# Reading a Minibinder Interface on a CdiI Immunity Protein

An arginine projects from a helix of our target, offering a positive charge and a long, partly greasy stem beside a largely acidic surface. The target is a CdiI immunity protein domain-containing protein from Streptosporangiales, and its partner is a 93-residue minibinder.

Target sequence: MHRPEKFWRTEPDAPFATLLRAVEAHCHPEAYDEAYEDLQSWARDADTEEMRVFKQELRAALRDPSQVPEGALSTAAQYGDGSDEKFLRRLWRDLYGDEPVDPEAG

Starting binder: PSKAEIRALIGILKTLLAILEKELKEQKKKNPDPQDKRTRRLEFRIDILRDLIDYLEKKAAMPVLGADEQDRIKEAMDFATTFARNVLKDLAN

Predicted structure:
């Protein structure tokens, strides 16, 4: 039986599904040992549609975390940061360094 | 992707699922602690794998797949392939 709360596994066209799928596979405490490092490497080096969409969705989530379905990030990542926004800001920093989230936003 | 490609991947994923389910059974005999790290990692991977298989089986059973749906299926298949390879790498230690 599929669980609707983990929609990113079976609804790849849903908003934020690419972000959430990657977060679950690479940021969850039970992910494989190199998972986070692989995501960091792919963020720097991969020129794939998946990583391009991932970056766009991460930007959108940082601009307005409330657009991400409630509980989705905490379920996918099981982060200890305290909030979706804190997790997302750490993730952005770890993946893209000092690159501005929105190069044209004030 | 063709339905033949979808079914081929399902076969690979089911084989991996059987391996992980056997490993989980053996790990629970070895260490019955529900907080055992290896047990939790196996359960996590099995749970994801079951949902991926279920999704792909539903798509393979559909009589017609539209172009946009085929793109979404391709994304899911690429994810599943990468996931499976990383699980196998982790099992090999």
């Amino acid at each position: 039986m599929h669980r609707p709360e983990k929609f990113w596994r079976t609804e790849p066209d849903a908003p934020f599904a690419t972000l959430l799928r990657a977060v679950e596979a690479h940021c969850h405490p039970e992910a494989y040992d190199e998972a986070y490092e692989d995501l960091q490497s792919w963020a720097r080096d991969a020129d794939t549609e998946e990583m391009r969409v991932f970056k766009q969705e991460l930007r959108a989530a940082l601009r307005d975390p409330s657009q991400v379905p409630e509980g989705a990030l905490s379920t996918a990542a099981q982060y200890g940061d305290g909030s979706d926004e804190k997790f997302l800001r750490r993730l952005w920093r770890d993946l893209y360094g000092d690159e501005p989230v929105d190069p044209e936003a004030g | 992707p063709s339905k033949a490609e979808i079914r081929a991947l399902i076969g690979i994923l089911k084989t991996l699922l059987a391996i992980l389910e056997k490993e989980l059974k053996e790990q629970k005999k070895k260490n019955p602690d529900p907080q055992d790290k290896r047990t939790r990692r196996l359960e996590f991977r099995i749970d994801i794998l079951r949902d991926l298989i279920d999704y792909l089986e539903k798509k393979a059973a559909m009589p017609v797949l539209g172009a946009d749906e085929q793109d979404r299926i391709k994304e899911a298949m690429d994810f599943a392939t990468t996931f499976a390879r990383n699980v196998l790498k982790d099992l090999a230690n």

That arginine is the target's Arg9, which meets the binder's second helix, while the third helix reaches target residues including Pro12, Asp13 and Arg21. Every structure and outcome here is a computer prediction, and none is a measurement. We compare each mutant with the baseline, the best design so far.

## 1. Positions 41, 75 and 79

Do arginine 41 to glutamate, glutamate 75 to alanine and phenylalanine 79 to glutamate improve on the baseline? No, the prediction is a step backward.

Binder Arg41 and Glu75 originally pair with target Asp33 and Arg21, respectively, and binder Phe79 rests against target Arg21 and Ala25. The mutant cannot be placed reliably, so any of these changes could be responsible.

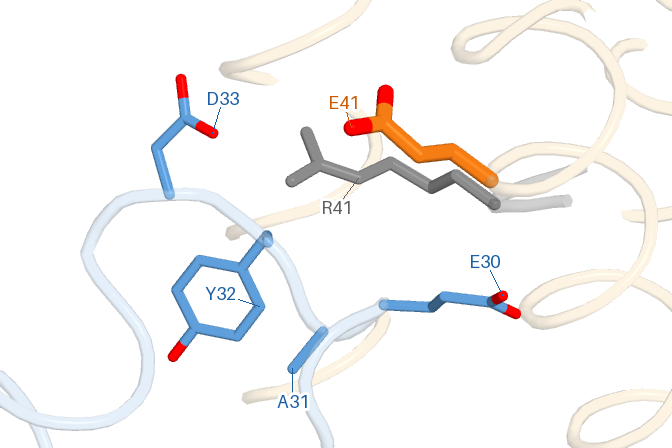
Arginine 41 to glutamate, with the old side chain gray, the new one orange, and target Glu30, Ala31, Tyr32 and Asp33 blue. Here and below, any dashes link polar atoms that lie close in one sampled model; the text goes by what most predictions agree on, which may be fewer bonds.

## 2. Positions 44, 47 and 79

Are phenylalanine 44 to alanine, aspartate 47 to asparagine and phenylalanine 79 to valine enhancing, neutral or detrimental? Severely detrimental to predicted affinity.

In the baseline, Phe44 covers target Glu24, His28 and Glu30, and Asp47 pairs with target Lys6 and Arg9. Lost aromatic surface is a plausible cause, though we have no trustworthy mutant structure to check.

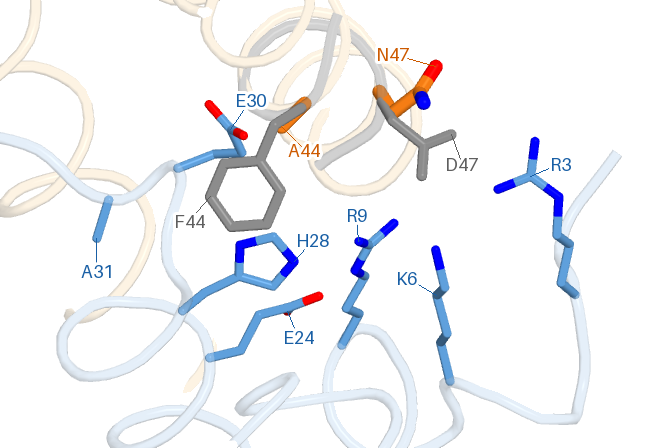
Aspartate 47 to asparagine and phenylalanine 44 to alanine, overlaid on the earlier design's pose, with target Lys6, Arg9, Glu24, His28 and Glu30.

## 3. Positions 51 and 55

Is binding preserved with aspartate 51 to glutamate and tyrosine 55 to isoleucine? No, computed binding is greatly reduced.

Binder Asp51 forms a salt bridge with target Arg9, and Tyr55 lies against target Thr10 and Pro12. Where their replacements sit is uncertain, and this pair alone cannot separate their effects.

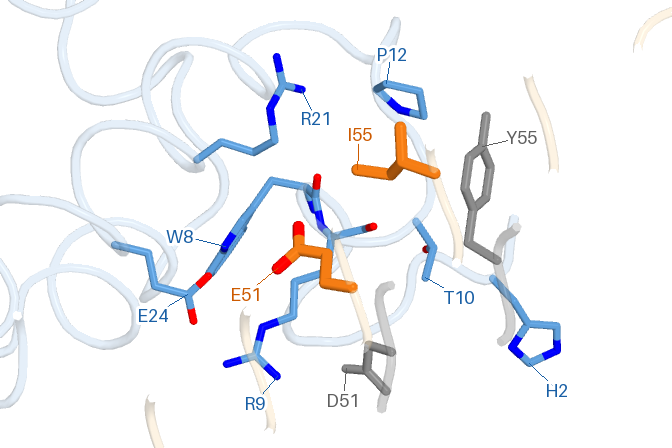
Aspartate 51 to glutamate and tyrosine 55 to isoleucine, with target Arg9, Thr10 and Pro12.

## 4. Position 51

How does binding shift, if at all, with aspartate 51 to glutamate alone? It is predicted to shift far downward.

The charge is unchanged, yet no dependable arrangement emerges. Presumably the close fit against target Arg9 leaves no room for an extra methylene.

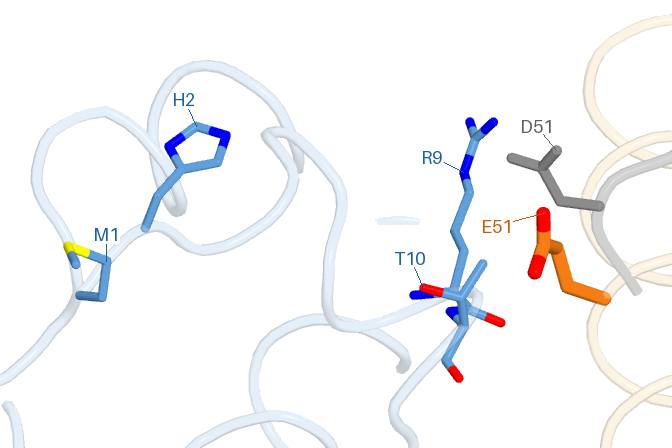
Aspartate 51 to glutamate, with target Arg9 and Thr10.

## 5. Positions 48 and 79

Are isoleucine 48 to glutamate and phenylalanine 79 to aspartate tolerated? No, much of the predicted affinity is lost.

Binder Ile48 nestles against target Arg9 and Glu24, and Phe79 against target Arg21 and Ala25. The new geometry is unresolved, but burying carboxylates in place of hydrocarbon is probably costly.

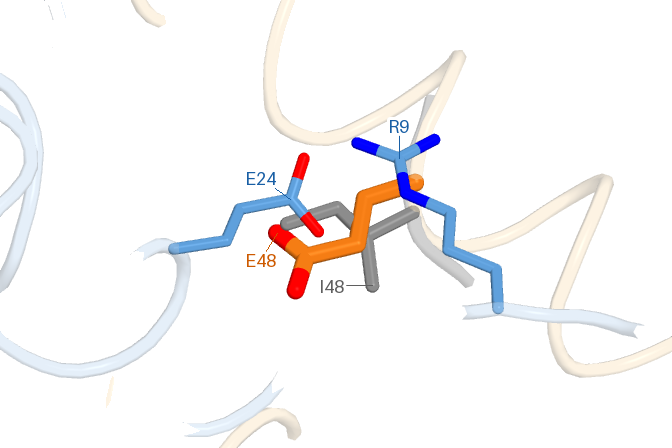
Isoleucine 48 to glutamate, with target Arg9 and Glu24.

## 6. Position 45

Does arginine 45 to tyrosine reduce affinity? No, modelled affinity increases, and this mutant becomes the baseline.

The arginine only grazes target Tyr32, and the tyrosine grazes target Glu30 as well. Neighbouring binder Phe44 gains contact with target Ala31, so the benefit may be indirect.

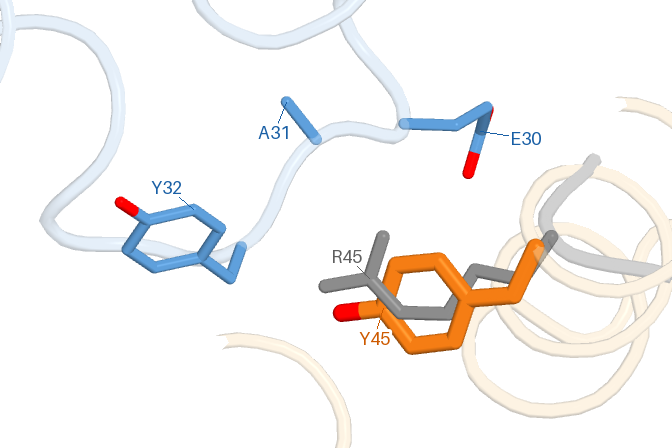
Arginine 45 to tyrosine, with target Glu30, Ala31 and Tyr32.

## 7. Positions 41, 50 and 76

Are arginine 41 to lysine, arginine 50 to glutamate and alanine 76 to valine an improvement? Yes, a large predicted improvement, and all are carried forward.

Binder Lys41 keeps only the salt bridge to target Asp33, and position 50 has no stable contact either way. Val76 newly reaches target Thr10 and Pro12, although binder Tyr55 leaves that proline. Filling this space may explain the gain, but the valine is never tested alone.

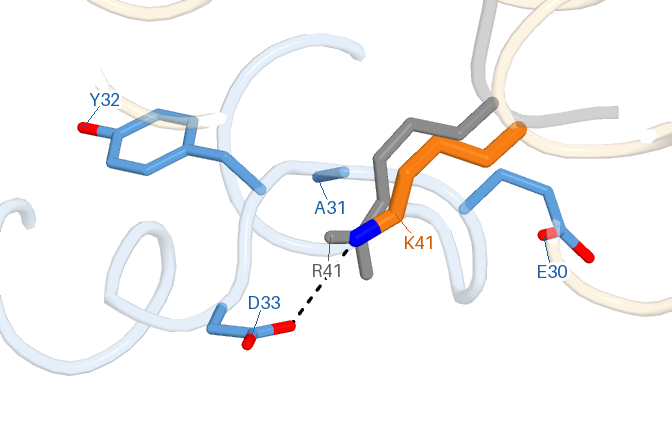
Arginine 41 to lysine, with target Glu30, Ala31, Tyr32 and Asp33.

## 8. Positions 71 and 90

How would you classify aspartate 71 to arginine with aspartate 90 to alanine: enhancing, neutral or detrimental? Enhancing, by prediction, and both join the baseline.

Binder position 71, previously unengaged, now pairs with target Asp13. Ala90 removes a negative charge beside target Asp33, and binder Lys89 gains a bridge to target Asp38. Both mutations plausibly suit this acidic surface.

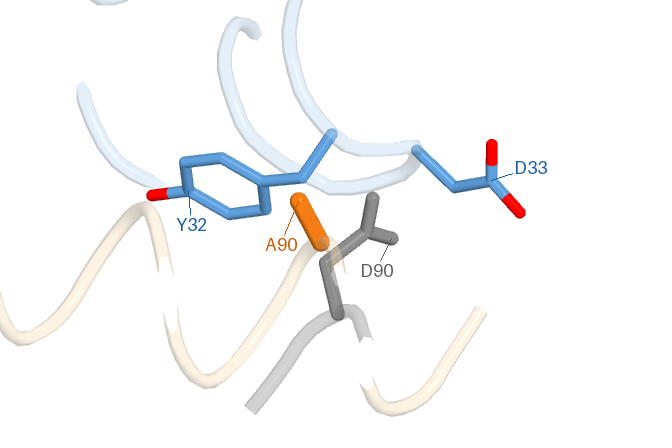
Aspartate 90 to alanine, with target Tyr32 and Asp33.

## 9. Positions 75 and 83

Does binding survive glutamate 75 to lysine and phenylalanine 83 to isoleucine? Computed binding is preserved and improved, so we keep both.

Binder Lys75 gives up the bridge to target Arg21, while Ile83 settles against target Ala25, which the phenylalanine merely brushed. Binder Lys41 also switches from target Asp33 to Glu34, so a broader adjustment may contribute.

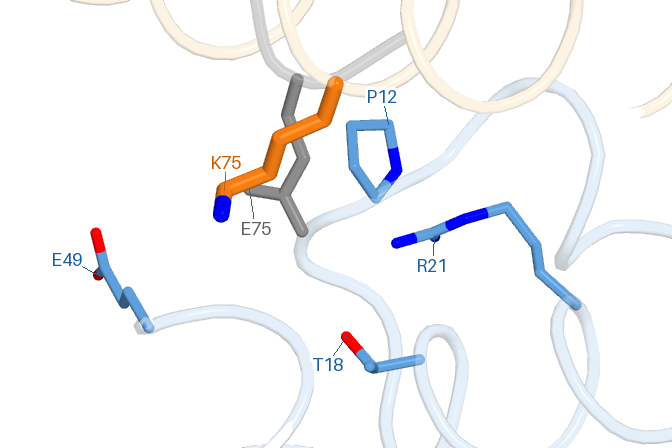
Glutamate 75 to lysine, with target Pro12 and Arg21.

## 10. Positions 47 and 75

Which way does binding move with aspartate 47 to serine and lysine 75 to glutamate? The prediction hardly moves, and the baseline stays.

Binder Ser47 trades salt bridges with target Lys6 and Arg9 for a side-chain hydrogen bond to that arginine. Glu75 regains target Arg21. These changes may offset each other, or each may matter little.

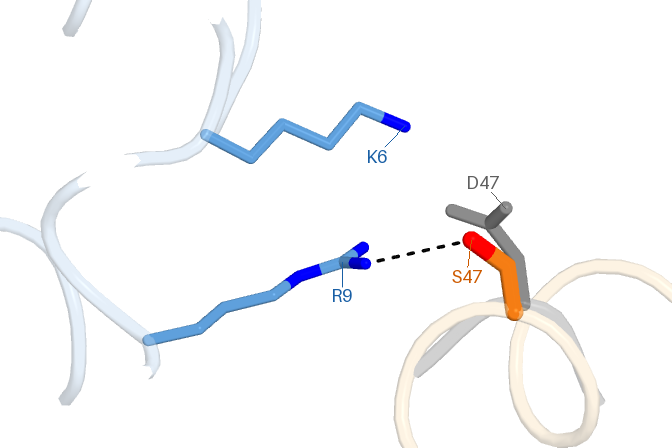
Aspartate 47 to serine, with target Lys6 and Arg9.

## 11. Positions 51 and 86

Are aspartate 51 to asparagine and asparagine 86 to serine tolerated? Yes, with predicted affinity about unchanged, though neither is kept.

Binder Ser86 loses a hydrogen bond to the backbone of target Ala25. Asn51 still lies against target Arg9, hydrogen bonding in place of the salt bridge. Recall the glutamate here: length appears to matter more than charge.

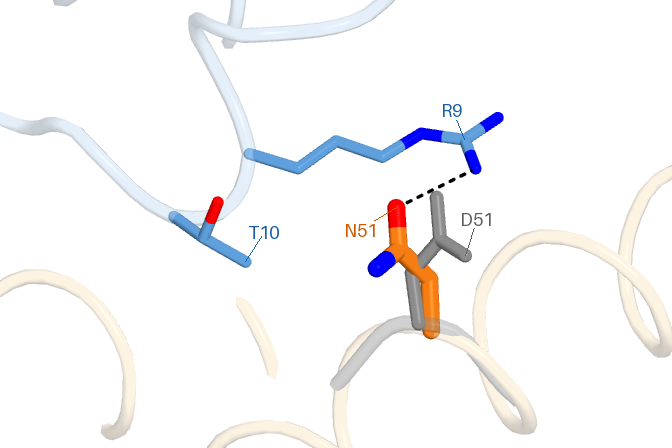
Aspartate 51 to asparagine, with target Arg9 and Thr10.

## 12. Positions 41, 48 and 52

Do lysine 41 to arginine, isoleucine 48 to arginine and leucine 52 to isoleucine reduce affinity? Yes, modelled affinity falls steeply.

Binder Arg48 pairs with target Glu24 but brings positive charge beside target Arg9, which Ile52 no longer holds. Arg41 loses hydrogen bonding to target Glu30. Disruption around the target's arginine is a likely, though unisolated, cause.

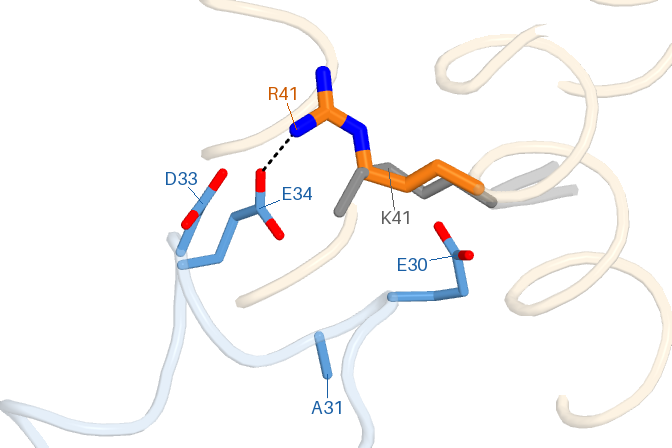
Lysine 41 to arginine, with target Glu30, Ala31, Asp33 and Glu34.

## 13. Positions 72 and 75

Do arginine 72 to lysine and lysine 75 to aspartate beat the baseline? No, they are predicted to be roughly equal, so it stands.

Both new side chains still touch target Pro12, but Lys72 loses target Asp13. Perhaps the bridge from binder Arg71 to that aspartate is enough.

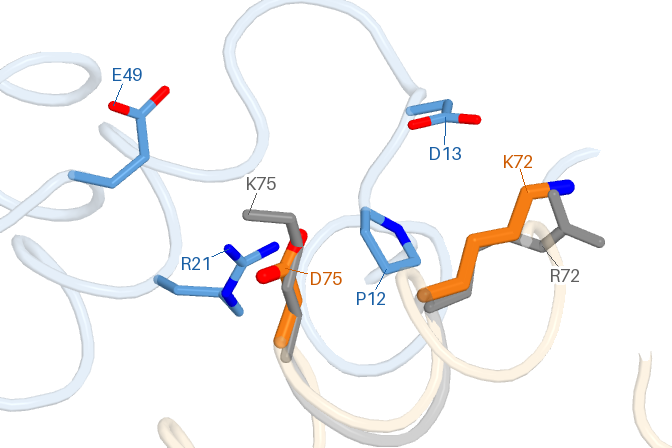
Arginine 72 to lysine and lysine 75 to aspartate, with target Pro12, Asp13 and Arg21.

## 14. Position 45

Is tyrosine 45 to phenylalanine enhancing, neutral or detrimental? Neutral in the prediction, and the tyrosine stays.

Binder Tyr45 now leans on target Ala31 and Glu34 and hydrogen bonds to the latter. Phenylalanine only skims target Glu30 and Ala31, suggesting that the hydroxyl and its bond are dispensable.

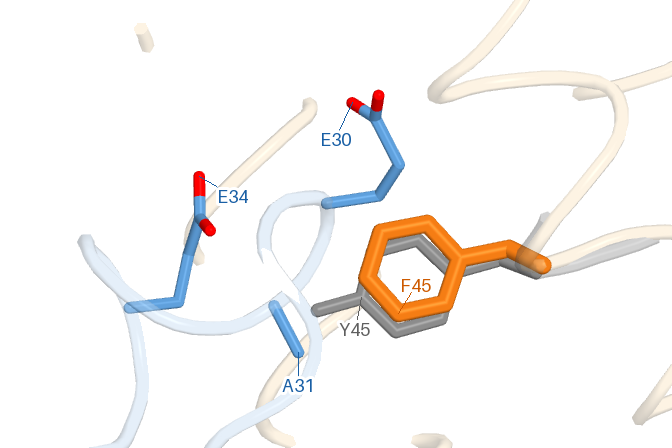
Tyrosine 45 to phenylalanine, with target Glu30, Ala31 and Glu34.

## 15. Positions 37, 44 and 86

Is binding preserved with lysine 37 to histidine, phenylalanine 44 to asparagine and asparagine 86 to arginine? No, it is expected to be reduced.

Binder position 37 remains marginal, and Arg86 adds contacts with target His26, Ala35 and Asp38. Asn44, however, surrenders the ring's broad contact with target Glu24, His28, Glu30 and Ala31, which probably outweighs those additions.

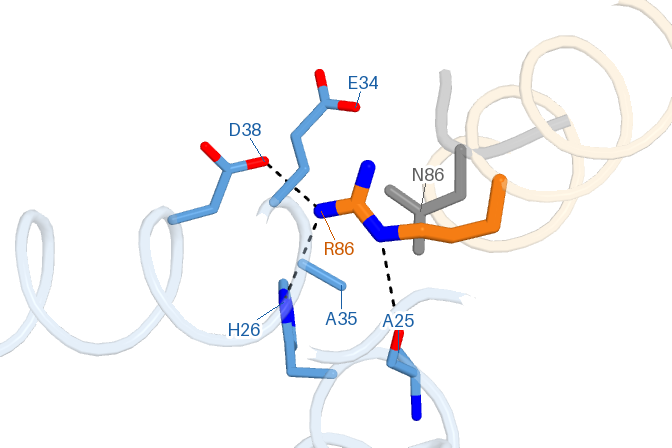
Asparagine 86 to arginine, with target Ala25, His26, Ala35 and Asp38.

## 16. Position 72

How does binding shift, if at all, with arginine 72 to methionine? Computed binding stays about level, and the arginine is retained.

Methionine still lies along target Pro12 and Asp13 without the salt bridge. As with lysine, covering the proline seems sufficient.

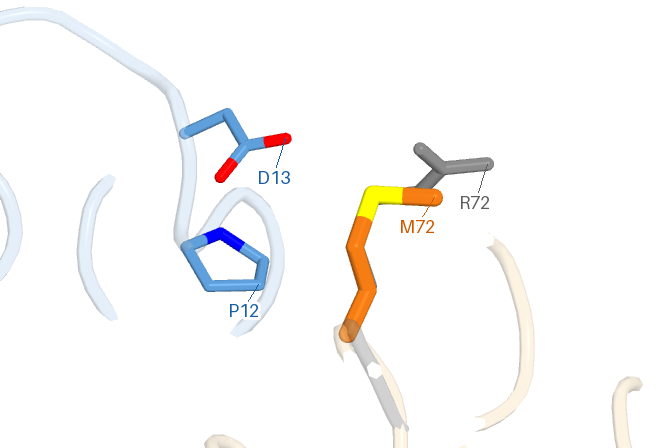
Arginine 72 to methionine, with target Pro12 and Asp13.

## What this target wants

The best design overall is mutant 9, predicted to bind far better than the start. It carries Lys41, Tyr45, Glu50, Arg71, Lys75, Val76, Ile83 and Ala90.

Final binder: PSKAEIRALIGILKTLLAILEKELKEQKKKNPDPQDKRTRKLEFYIDILEDLIDYLEKKAAMPVLGADEQRRIKKVMDFATTIARNVLKALAN

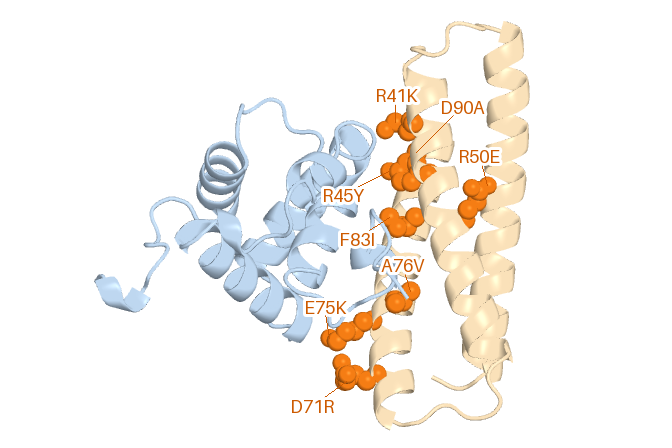
The final complex, with the target pale blue, the binder pale orange and side chains that differ from the start as orange spheres.

On the binder's second helix, the predictions favor a close fit around target Arg9: a short aspartate or asparagine at 51, with hydrophobic Ile48 and Leu52. They also favor aromatic rings at 44 and 45, near target Glu30 and Ala31, and a positive residue at 41.

On the third helix, they favor nonpolar Val76, Phe79 and Ile83, an arginine at 71 facing target Asp13, and an uncharged residue at 90, although this evidence comes from combined mutations. Binder positions 72 and 75 appear permissive.

The predictions argue against glutamate at 51 and, less directly, against charge at 48, acids at 79, and shrinking the ring at 44 to a small side chain.